The starting design, a 65-residue minibinder, laid its second and third helices across the strands and loops of a SpoVT-AbrB domain-containing protein from Acidobacteriota.

Target sequence: MPFEKYVPVKPRKPAEATVRKTGTISIPRHFLADHDLANAAFVTLHFDKDRKLVGLKPTSDPREEGAAKLAHRQRSSSVVARSFFDYFRVPLAATRHCPLSFDAAEGMLVIALGDIRRRPGRRRSRA

Starting sequence: HNYLRRKRRREMRKVYKKFFLELFNAGYSSDESLDLIYVVFKPEMEESDALYMLDVEEAAEKAAQ

This is the structural model for those sequences.
């Protein structure tokens, strides 16, 4: 009988997207890399009103209706979404760090807006 | 018209950057610093300025390592 490799489950810290007061959404570059999206240039924007979820669906077609540029920076990648949040009447009282996941069945990044009334701390977290 | 608009934008970006760095160096988080700048300078602050400020944030955070 062949040897079976033991791969222990390691705890991972939850990934977060930053939903900024300006309406810009930022995604950590390492999260995109983990899901083979490091070179994705465009996304479409989707909203689930009942669950308060934002979906970012990568597209390679810049002419796709609703395609928005995903701007890659050194540490994060960003999409301008002010008009999207205005259209769906999502309040942006302060910048928030929201749970981020990848829905493989839908092929999209999913951002849970959750309790958007919470304020960020006055000092940057060091941990 | 485009020349004057671009010149105004460059001048205002210097103001945004200076204000951000003063807050950040005083110990405020980058999130609080950027939020305050947006509040103070809207509606004048355009989407491209918000993206510019992300570059300012990343540089400041790198320098603070």
């Amino acid at each position: 009988m062949p040897f079976e490799k033991y791969v222990p489950v390691k705890p991972r810290k939850p990934a977060e997207a930053t939903v900024r007061k300006t309406g810009t959404i930022s995604i950590p570059r390492h999260f995109l890399a983990d899901h083979d999206l490091a070179n994705a240039a465009f996304v479409t924007l989707h909203f689930d009103k009942d669950r308060k979820l934002v979906g970012l669906k990568p597209t390679s077609d810049p002419r796709e209706e609703g395609a928005a540029k995903l701007a890659h920076r050194q540490r994060s990648s960003s999409v301008v979404a002010r008009s999207f949040f205005d259209y769906f009447r999502v309040p942006l009282a302060a910048t928030r760090h929201c749970p981020l996941s990848f829905d493989a069945a839908e092929g999209m990044l999913v951002i849970a807006l959750g309790d958007i009334r919470r304020r960020p701390g006055r000092r940057r977290s060091r941990a | 018209h485009n020349y004057l608009r671009r010149k105004r934008r460059r001048e205002m970006r210097k103001v945004y950057k200076k204000f951000f760095l003063e807050l950040f160096n005083a110990g405020y988080s980058s999130d609080e610093s950027l939020d305050l700048i947006y509040v103070v300078f809207k509606p004048e602050m355009e989407e491209s300025d918000a993206l510019y400020m992300l570059d300012v944030e990343e540089a400041a955070e790198k320098a603070a390592q």

All structures and binding outcomes described here were computed, not measured. The binder's second helix met target K21, T22, R82, T95 and H97, while its third ran past target V80, R20 and the stretch from R73 to S76. Each candidate was made by editing the incumbent, the best design at that point.

Candidate 1 carried F24->R + V39->N + E47->F. The original residues, one in each helix, rested against target R124, K21 and V80, respectively. The change seemed to hurt predicted binding badly. No reliable bound arrangement emerged, so contacts could not show which edit was responsible.

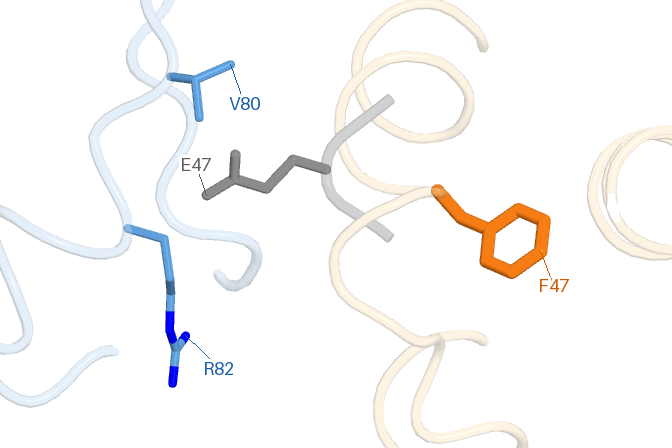
E47->F is overlaid on the earlier design's pose, with the old side chain gray, the new one orange, and target V80 and R82 blue. The close-ups each come from a single predicted structure, whose polar contacts are dashed; the discussion ignores those that don't recur across predictions.

Candidate 2 made Y38->Q + V39->E in the second helix, where both residues touched target K21 and Y38 also met T22 and hydrogen-bonded to R82. Predicted affinity stood far below the incumbent's. The binder could not be placed with confidence; losing the tyrosine's broad ring and hydroxyl was one plausible cause.

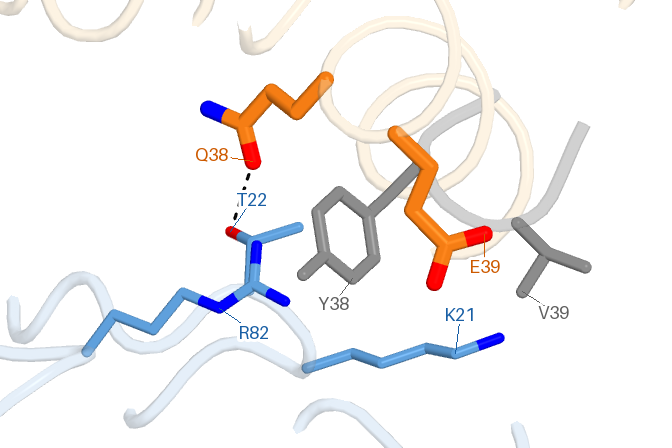
Y38->Q + V39->E is shown with target K21, T22 and R82.

Candidate 3 combined D31->E + A50->E. In the second helix, D31 hydrogen-bonded to target H97 and touched T95 and P120; in the third, A50 sat against target T22. The pair rendered the modelled binder far less sticky, with no dependable pose. Either site may have lacked room for a longer side chain.

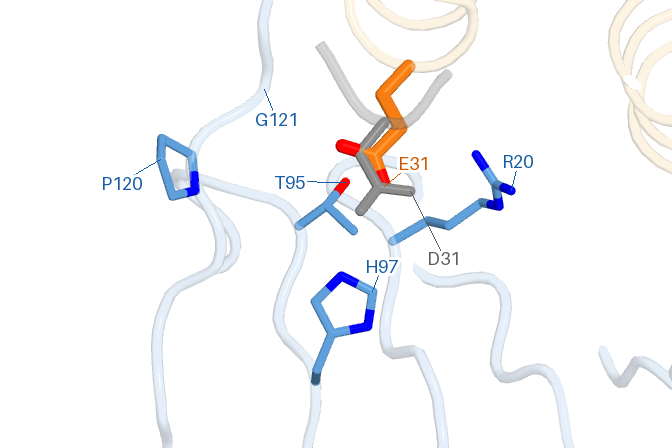
D31->E is shown with target R20, T95, H97 and P120.

Candidate 4 introduced Y28->F + V39->D. Binder loop residue Y28 grazed target R122, and V39 leaned on target K21. Owing to these edits, the predicted complex strengthened, and this candidate became the incumbent. F28 made no lasting contact, whereas D39 formed a salt bridge with K21. That charge pair was the likelier source of the gain, although neither edit was tested alone, and glutamate here had not offset the accompanying Y38->Q.

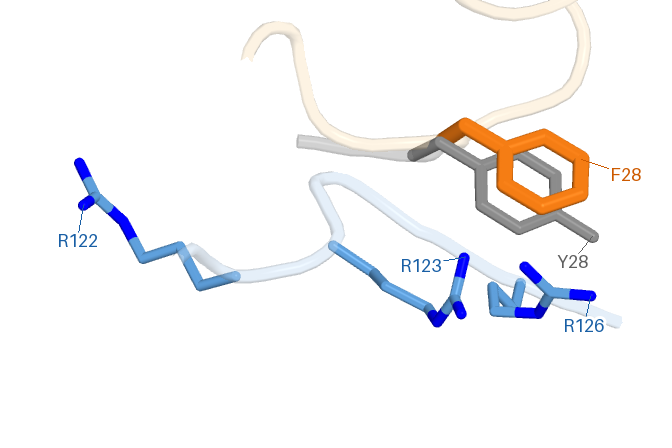
Y28->F is shown with target R122, R123 and R126.

Candidate 5, E57->L, replaced a third-helix glutamate that formed a salt bridge with target R20. This binder was expected to bind far more avidly than the incumbent, and it took over. L57 only brushed R20, but binder E32 gained contact with target G121, and binder E58 with target R75. Leucine favors helices and may have helped this one settle, though the local contacts did not explain so large a gain.

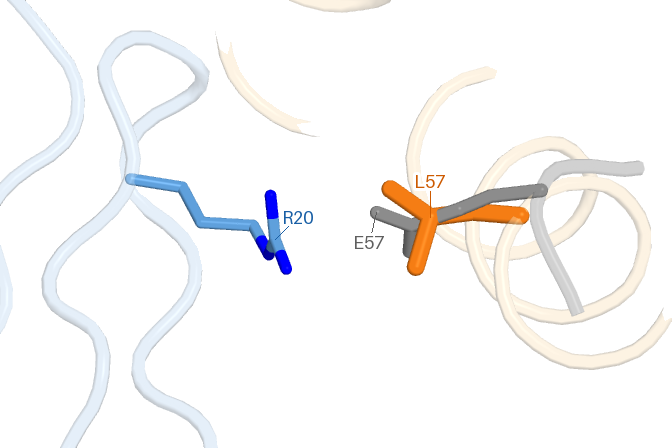
E57->L is shown with target R20.

Candidate 6 paired L36->V + L57->A. L36, in the second helix, had no stable target partner, and L57 lightly touched target R20. The change appeared to harm computed binding severely. Neither new residue held the target, and binder E32 lost target G121, although binder E61 gained a salt bridge to target R75. The smaller side chains, valine being a poor helix former, may have supported the binder's fold less well.

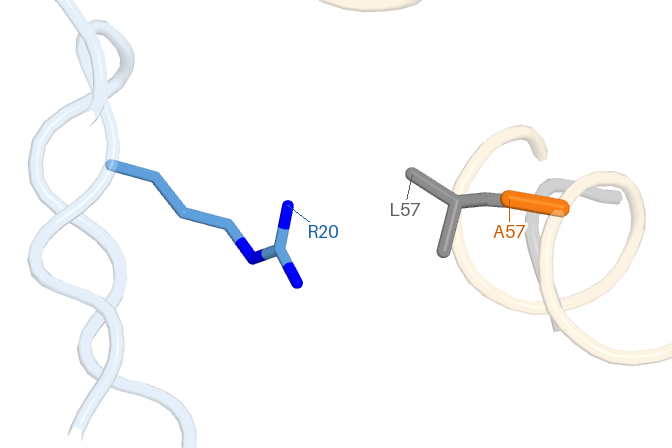
L57->A is shown with target R20.

Candidate 7 made L51->N in the third helix, where the leucine lay against target V80 and its backbone hydrogen-bonded to target R73. Predicted affinity fell below the incumbent's. N51 only skimmed target R73, S78 and V80, suggesting that a small polar amide could not replace leucine's hydrophobic fit against the valine.

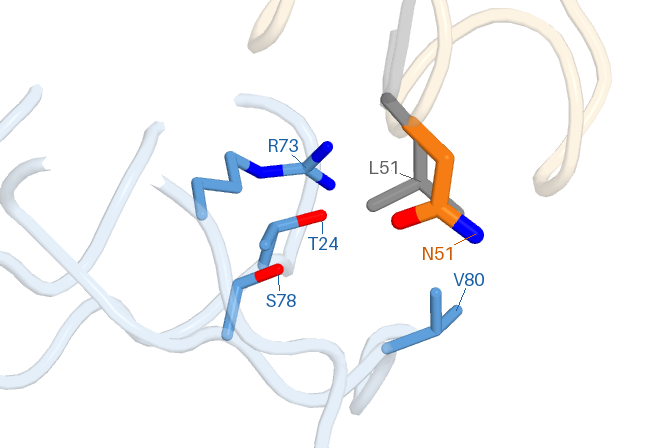
L51->N is shown with target T24, R73, S78 and V80.

Candidate 8 carried L51->N + L54->Q, altering both the leucine on target V80 and another, a turn along, that lay against target R20 and R73. The edits left the binder much less sticky in the prediction. N51 hydrogen-bonded to R73 and Q54 to R20, but binder A50 lost target T22, and binder E58 lost target R75. The new hydrogen bonds apparently did not repay the lost nonpolar surface and neighboring contacts.

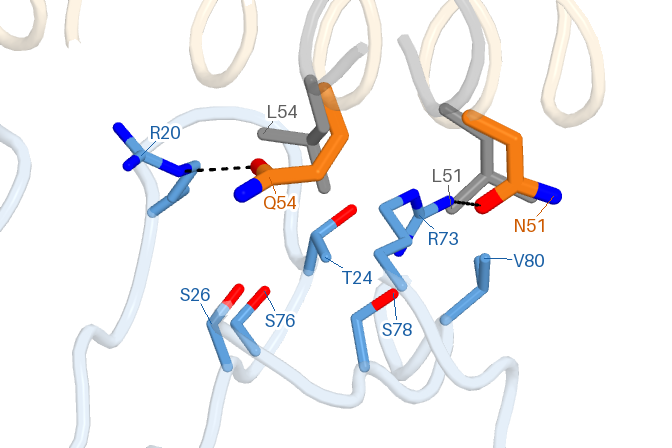
L51->N + L54->Q is shown with target R20, T24, R73 and V80.

Candidate 9, E11->K, reversed a first-helix charge that had no sustained contact with the target. The modelled complex held about as before, and the incumbent stayed. K11 likewise found no partner, which probably explained the indifference.

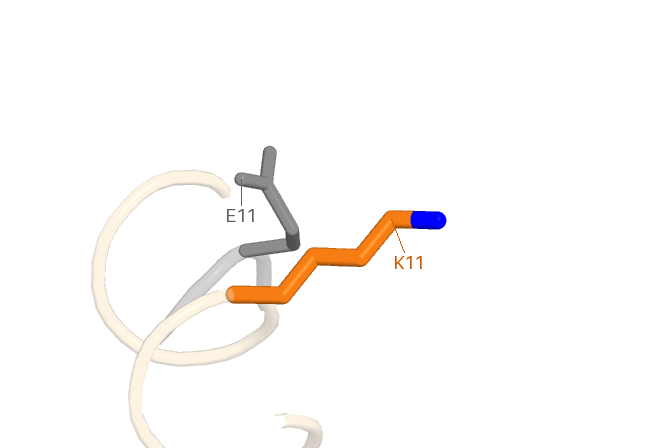
E11->K is shown with no target residue near enough to be drawn.

Candidate 10 made D31->Y + D35->S in the second helix. D31 by then formed a salt bridge with target R20 besides meeting T95 and H97, while D35 touched target K21 and hydrogen-bonded to the backbone and side chain of T95. The binder was predicted to bind far less avidly than the incumbent. It had no trustworthy pose, consistent with one or both aspartates anchoring this helix.

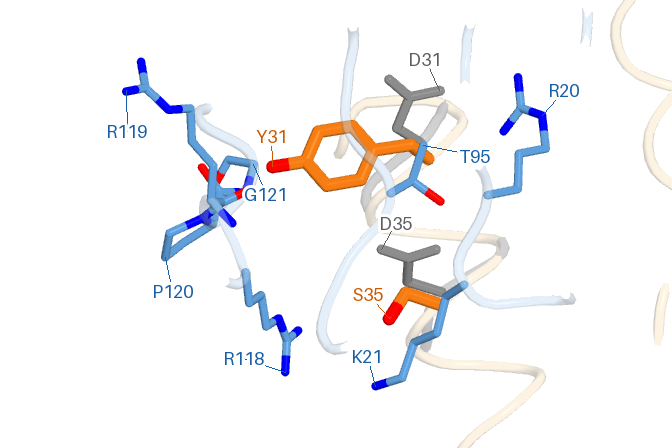
D31->Y + D35->S is overlaid on the earlier design's pose, near target R20, K21, T95 and P120.

Candidate 11 combined K42->G + L54->D. K42, in the second helix, made no persistent contact, while L54 rested on target R20 and R73. The change seemed to help predicted binding, and both edits were kept. G42 remained unengaged, but D54 formed a salt bridge with R20 and a hydrogen bond with target T24. Nearby contacts shifted: binder L34 replaced A50 against target T22, and binder E47 reached target S83. A short acid plausibly suited this basic spot, though the glycine's share was not separated.

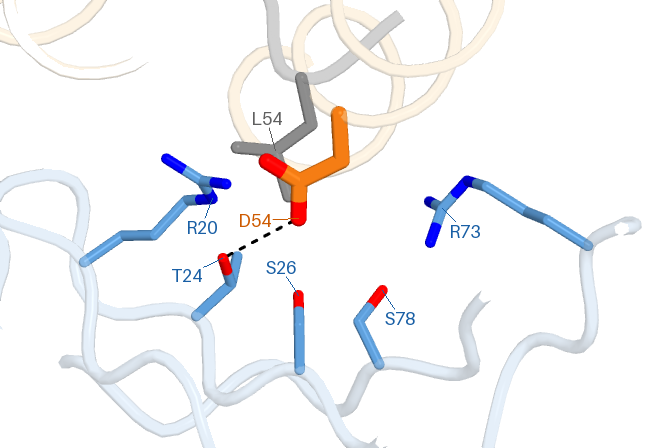
L54->D is shown with target R20, T24 and R73.

Candidate 12 introduced E32->M + Y38->F + E61->D. E32 no longer had a regular partner, Y38 lay against target K21, T22 and R82, hydrogen-bonding to the last, and third-helix E61 grazed target R75. Computed affinity stood far below the incumbent's. F38 kept the packing but lost the hydrogen bond, and neither M32 nor D61 engaged the target. The missing hydroxyl was the clearest suspect, without being isolated.

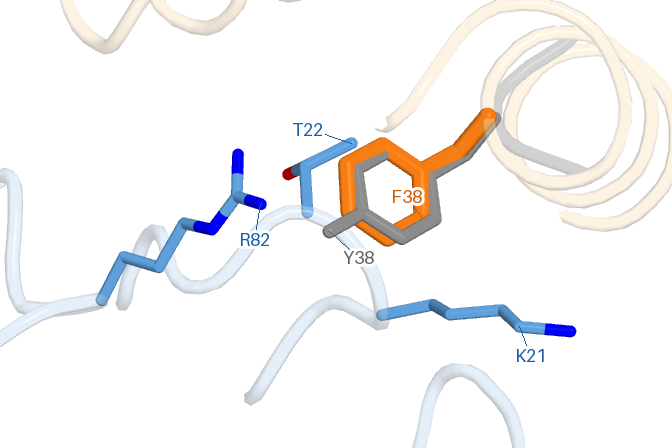
Y38->F is shown with target K21, T22 and R82.

Candidate 13 carried E32->D + E47->D + K62->N. E32 was unengaged; toward opposite ends of the third helix, E47 contacted target V80, R82 and S83, and K62 hydrogen-bonded to target Q74 and touched R75. The edits made the modelled binder stickier, and all were carried forward. D32 brushed target R122, D47 retained only V80, and N62 hydrogen-bonded to both Q74 and R75. Replacing a positive charge beside an arginine with a neutral amide may have helped, though the gain belonged to the set.

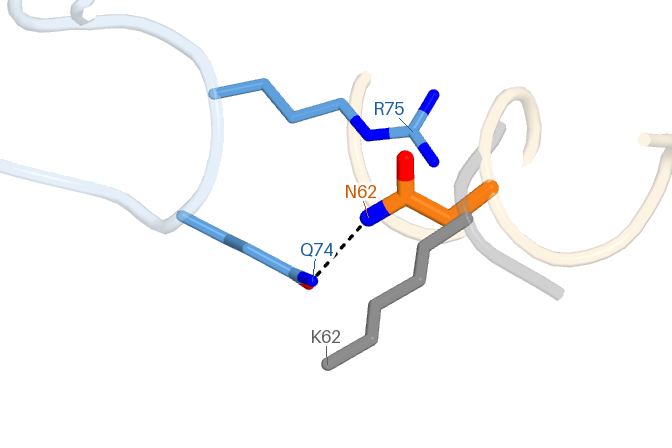
K62->N is shown with target Q74 and R75.

Candidate 14, Q65->N, shortened the binder's terminal residue, which made glancing contact with target R75. The predicted complex stayed about as strong as before, and the edit was not adopted. N65 lost that contact, suggesting it had contributed little.

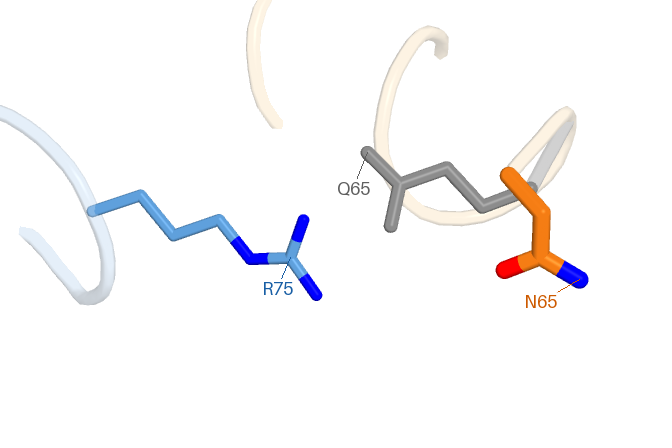
Q65->N is shown with target R75.

Candidate 15 paired S29->T + E58->L. Binder loop residue S29 then had no firm contact, whereas third-helix E58 lay against target R73 and R75 and hydrogen-bonded to the backbone of Q74, R75 and S76 and to the S76 side chain. This binder was expected to bind much less avidly than the incumbent. T29 reached target R124, but L58 merely skimmed R73 and S76, and hydrogen bonds from binder Y38, D54 and N62 were also lost. Leucine's side chain cannot accept hydrogen bonds, so it probably released the target loop.

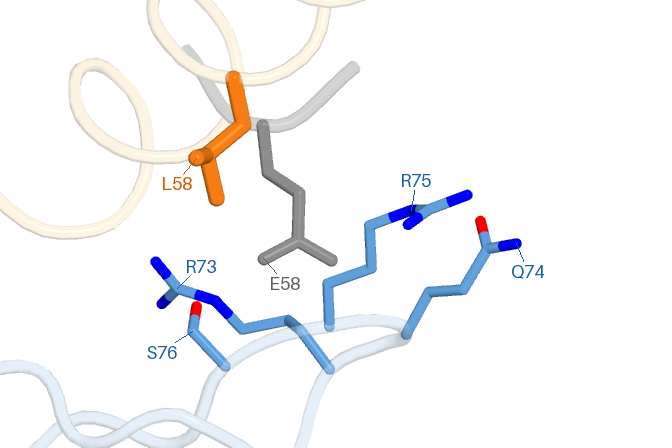
E58->L is shown with target R73, Q74, R75 and S76.

Candidate 16 restored starting residues through D32->E + D47->E + D54->L. D32 had grazed target R122, D47 touched target V80, and D54 bonded to target R20 and T24. The change seemed to hurt predicted binding greatly. E32 had no stable partner, and E47 still met V80. L54 lay against R20, T24 and R73 without polar bonds, while binder L34, D55 and L57 lost packing contacts. Together with candidate 11, this pointed to the value of D54, although it was never edited alone.

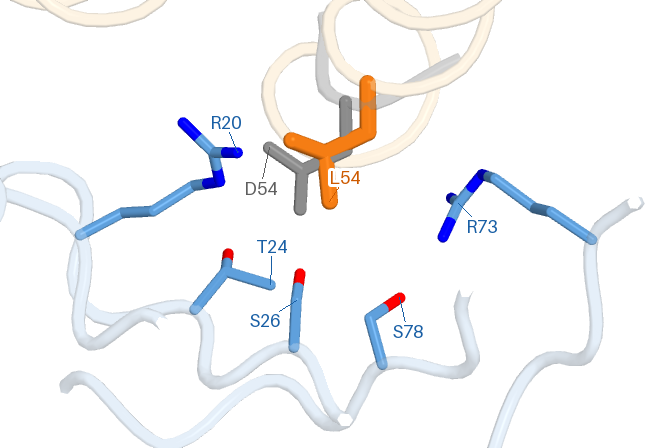
D54->L is shown with target R20, T24 and R73.

The best design overall was candidate 13, carrying Y28->F + E32->D + V39->D + K42->G + E47->D + L54->D + E57->L + K62->N. It was predicted to bind far better than the starting design, through a confidently modelled interface.

Final sequence: HNYLRRKRRREMRKVYKKFFLELFNAGFSSDDSLDLIYDVFGPEMEDSDALYMDDVLEAAENAAQ

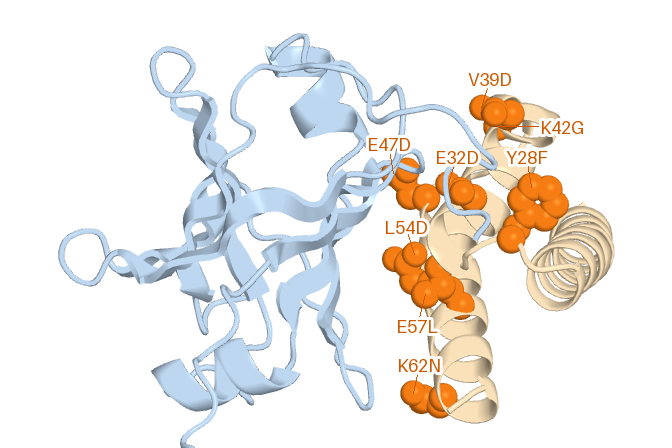
The final complex is shown with the target pale blue, the binder pale orange, and side chains that differ from the start as orange spheres.

The predictions favored a binder that met this basic surface with well-placed acids on two helices. On the second helix, these were D31 at target R20 and H97, D35 at target T95, and D39 at target K21, with Y38 offering its ring to target K21 and T22 and its hydroxyl to R82. On the third, they were D54 at target R20 and T24, D55 at target R73, and E58 along the target backbone from Q74 to S76, with neutral N62 beside it.

Charge was not the whole requirement. Single edits showed that leucine was preferred to asparagine at binder position 51, against target V80, and to glutamate at 57, even at the cost of a salt bridge. Combined edits argued, less directly, against enlarging binder D31 or A50, shrinking L36 or L57, or stripping the polar groups of D35, Y38, D54 or E58. Edits at binder positions 11 and 65, outside the core interface, made little predicted difference.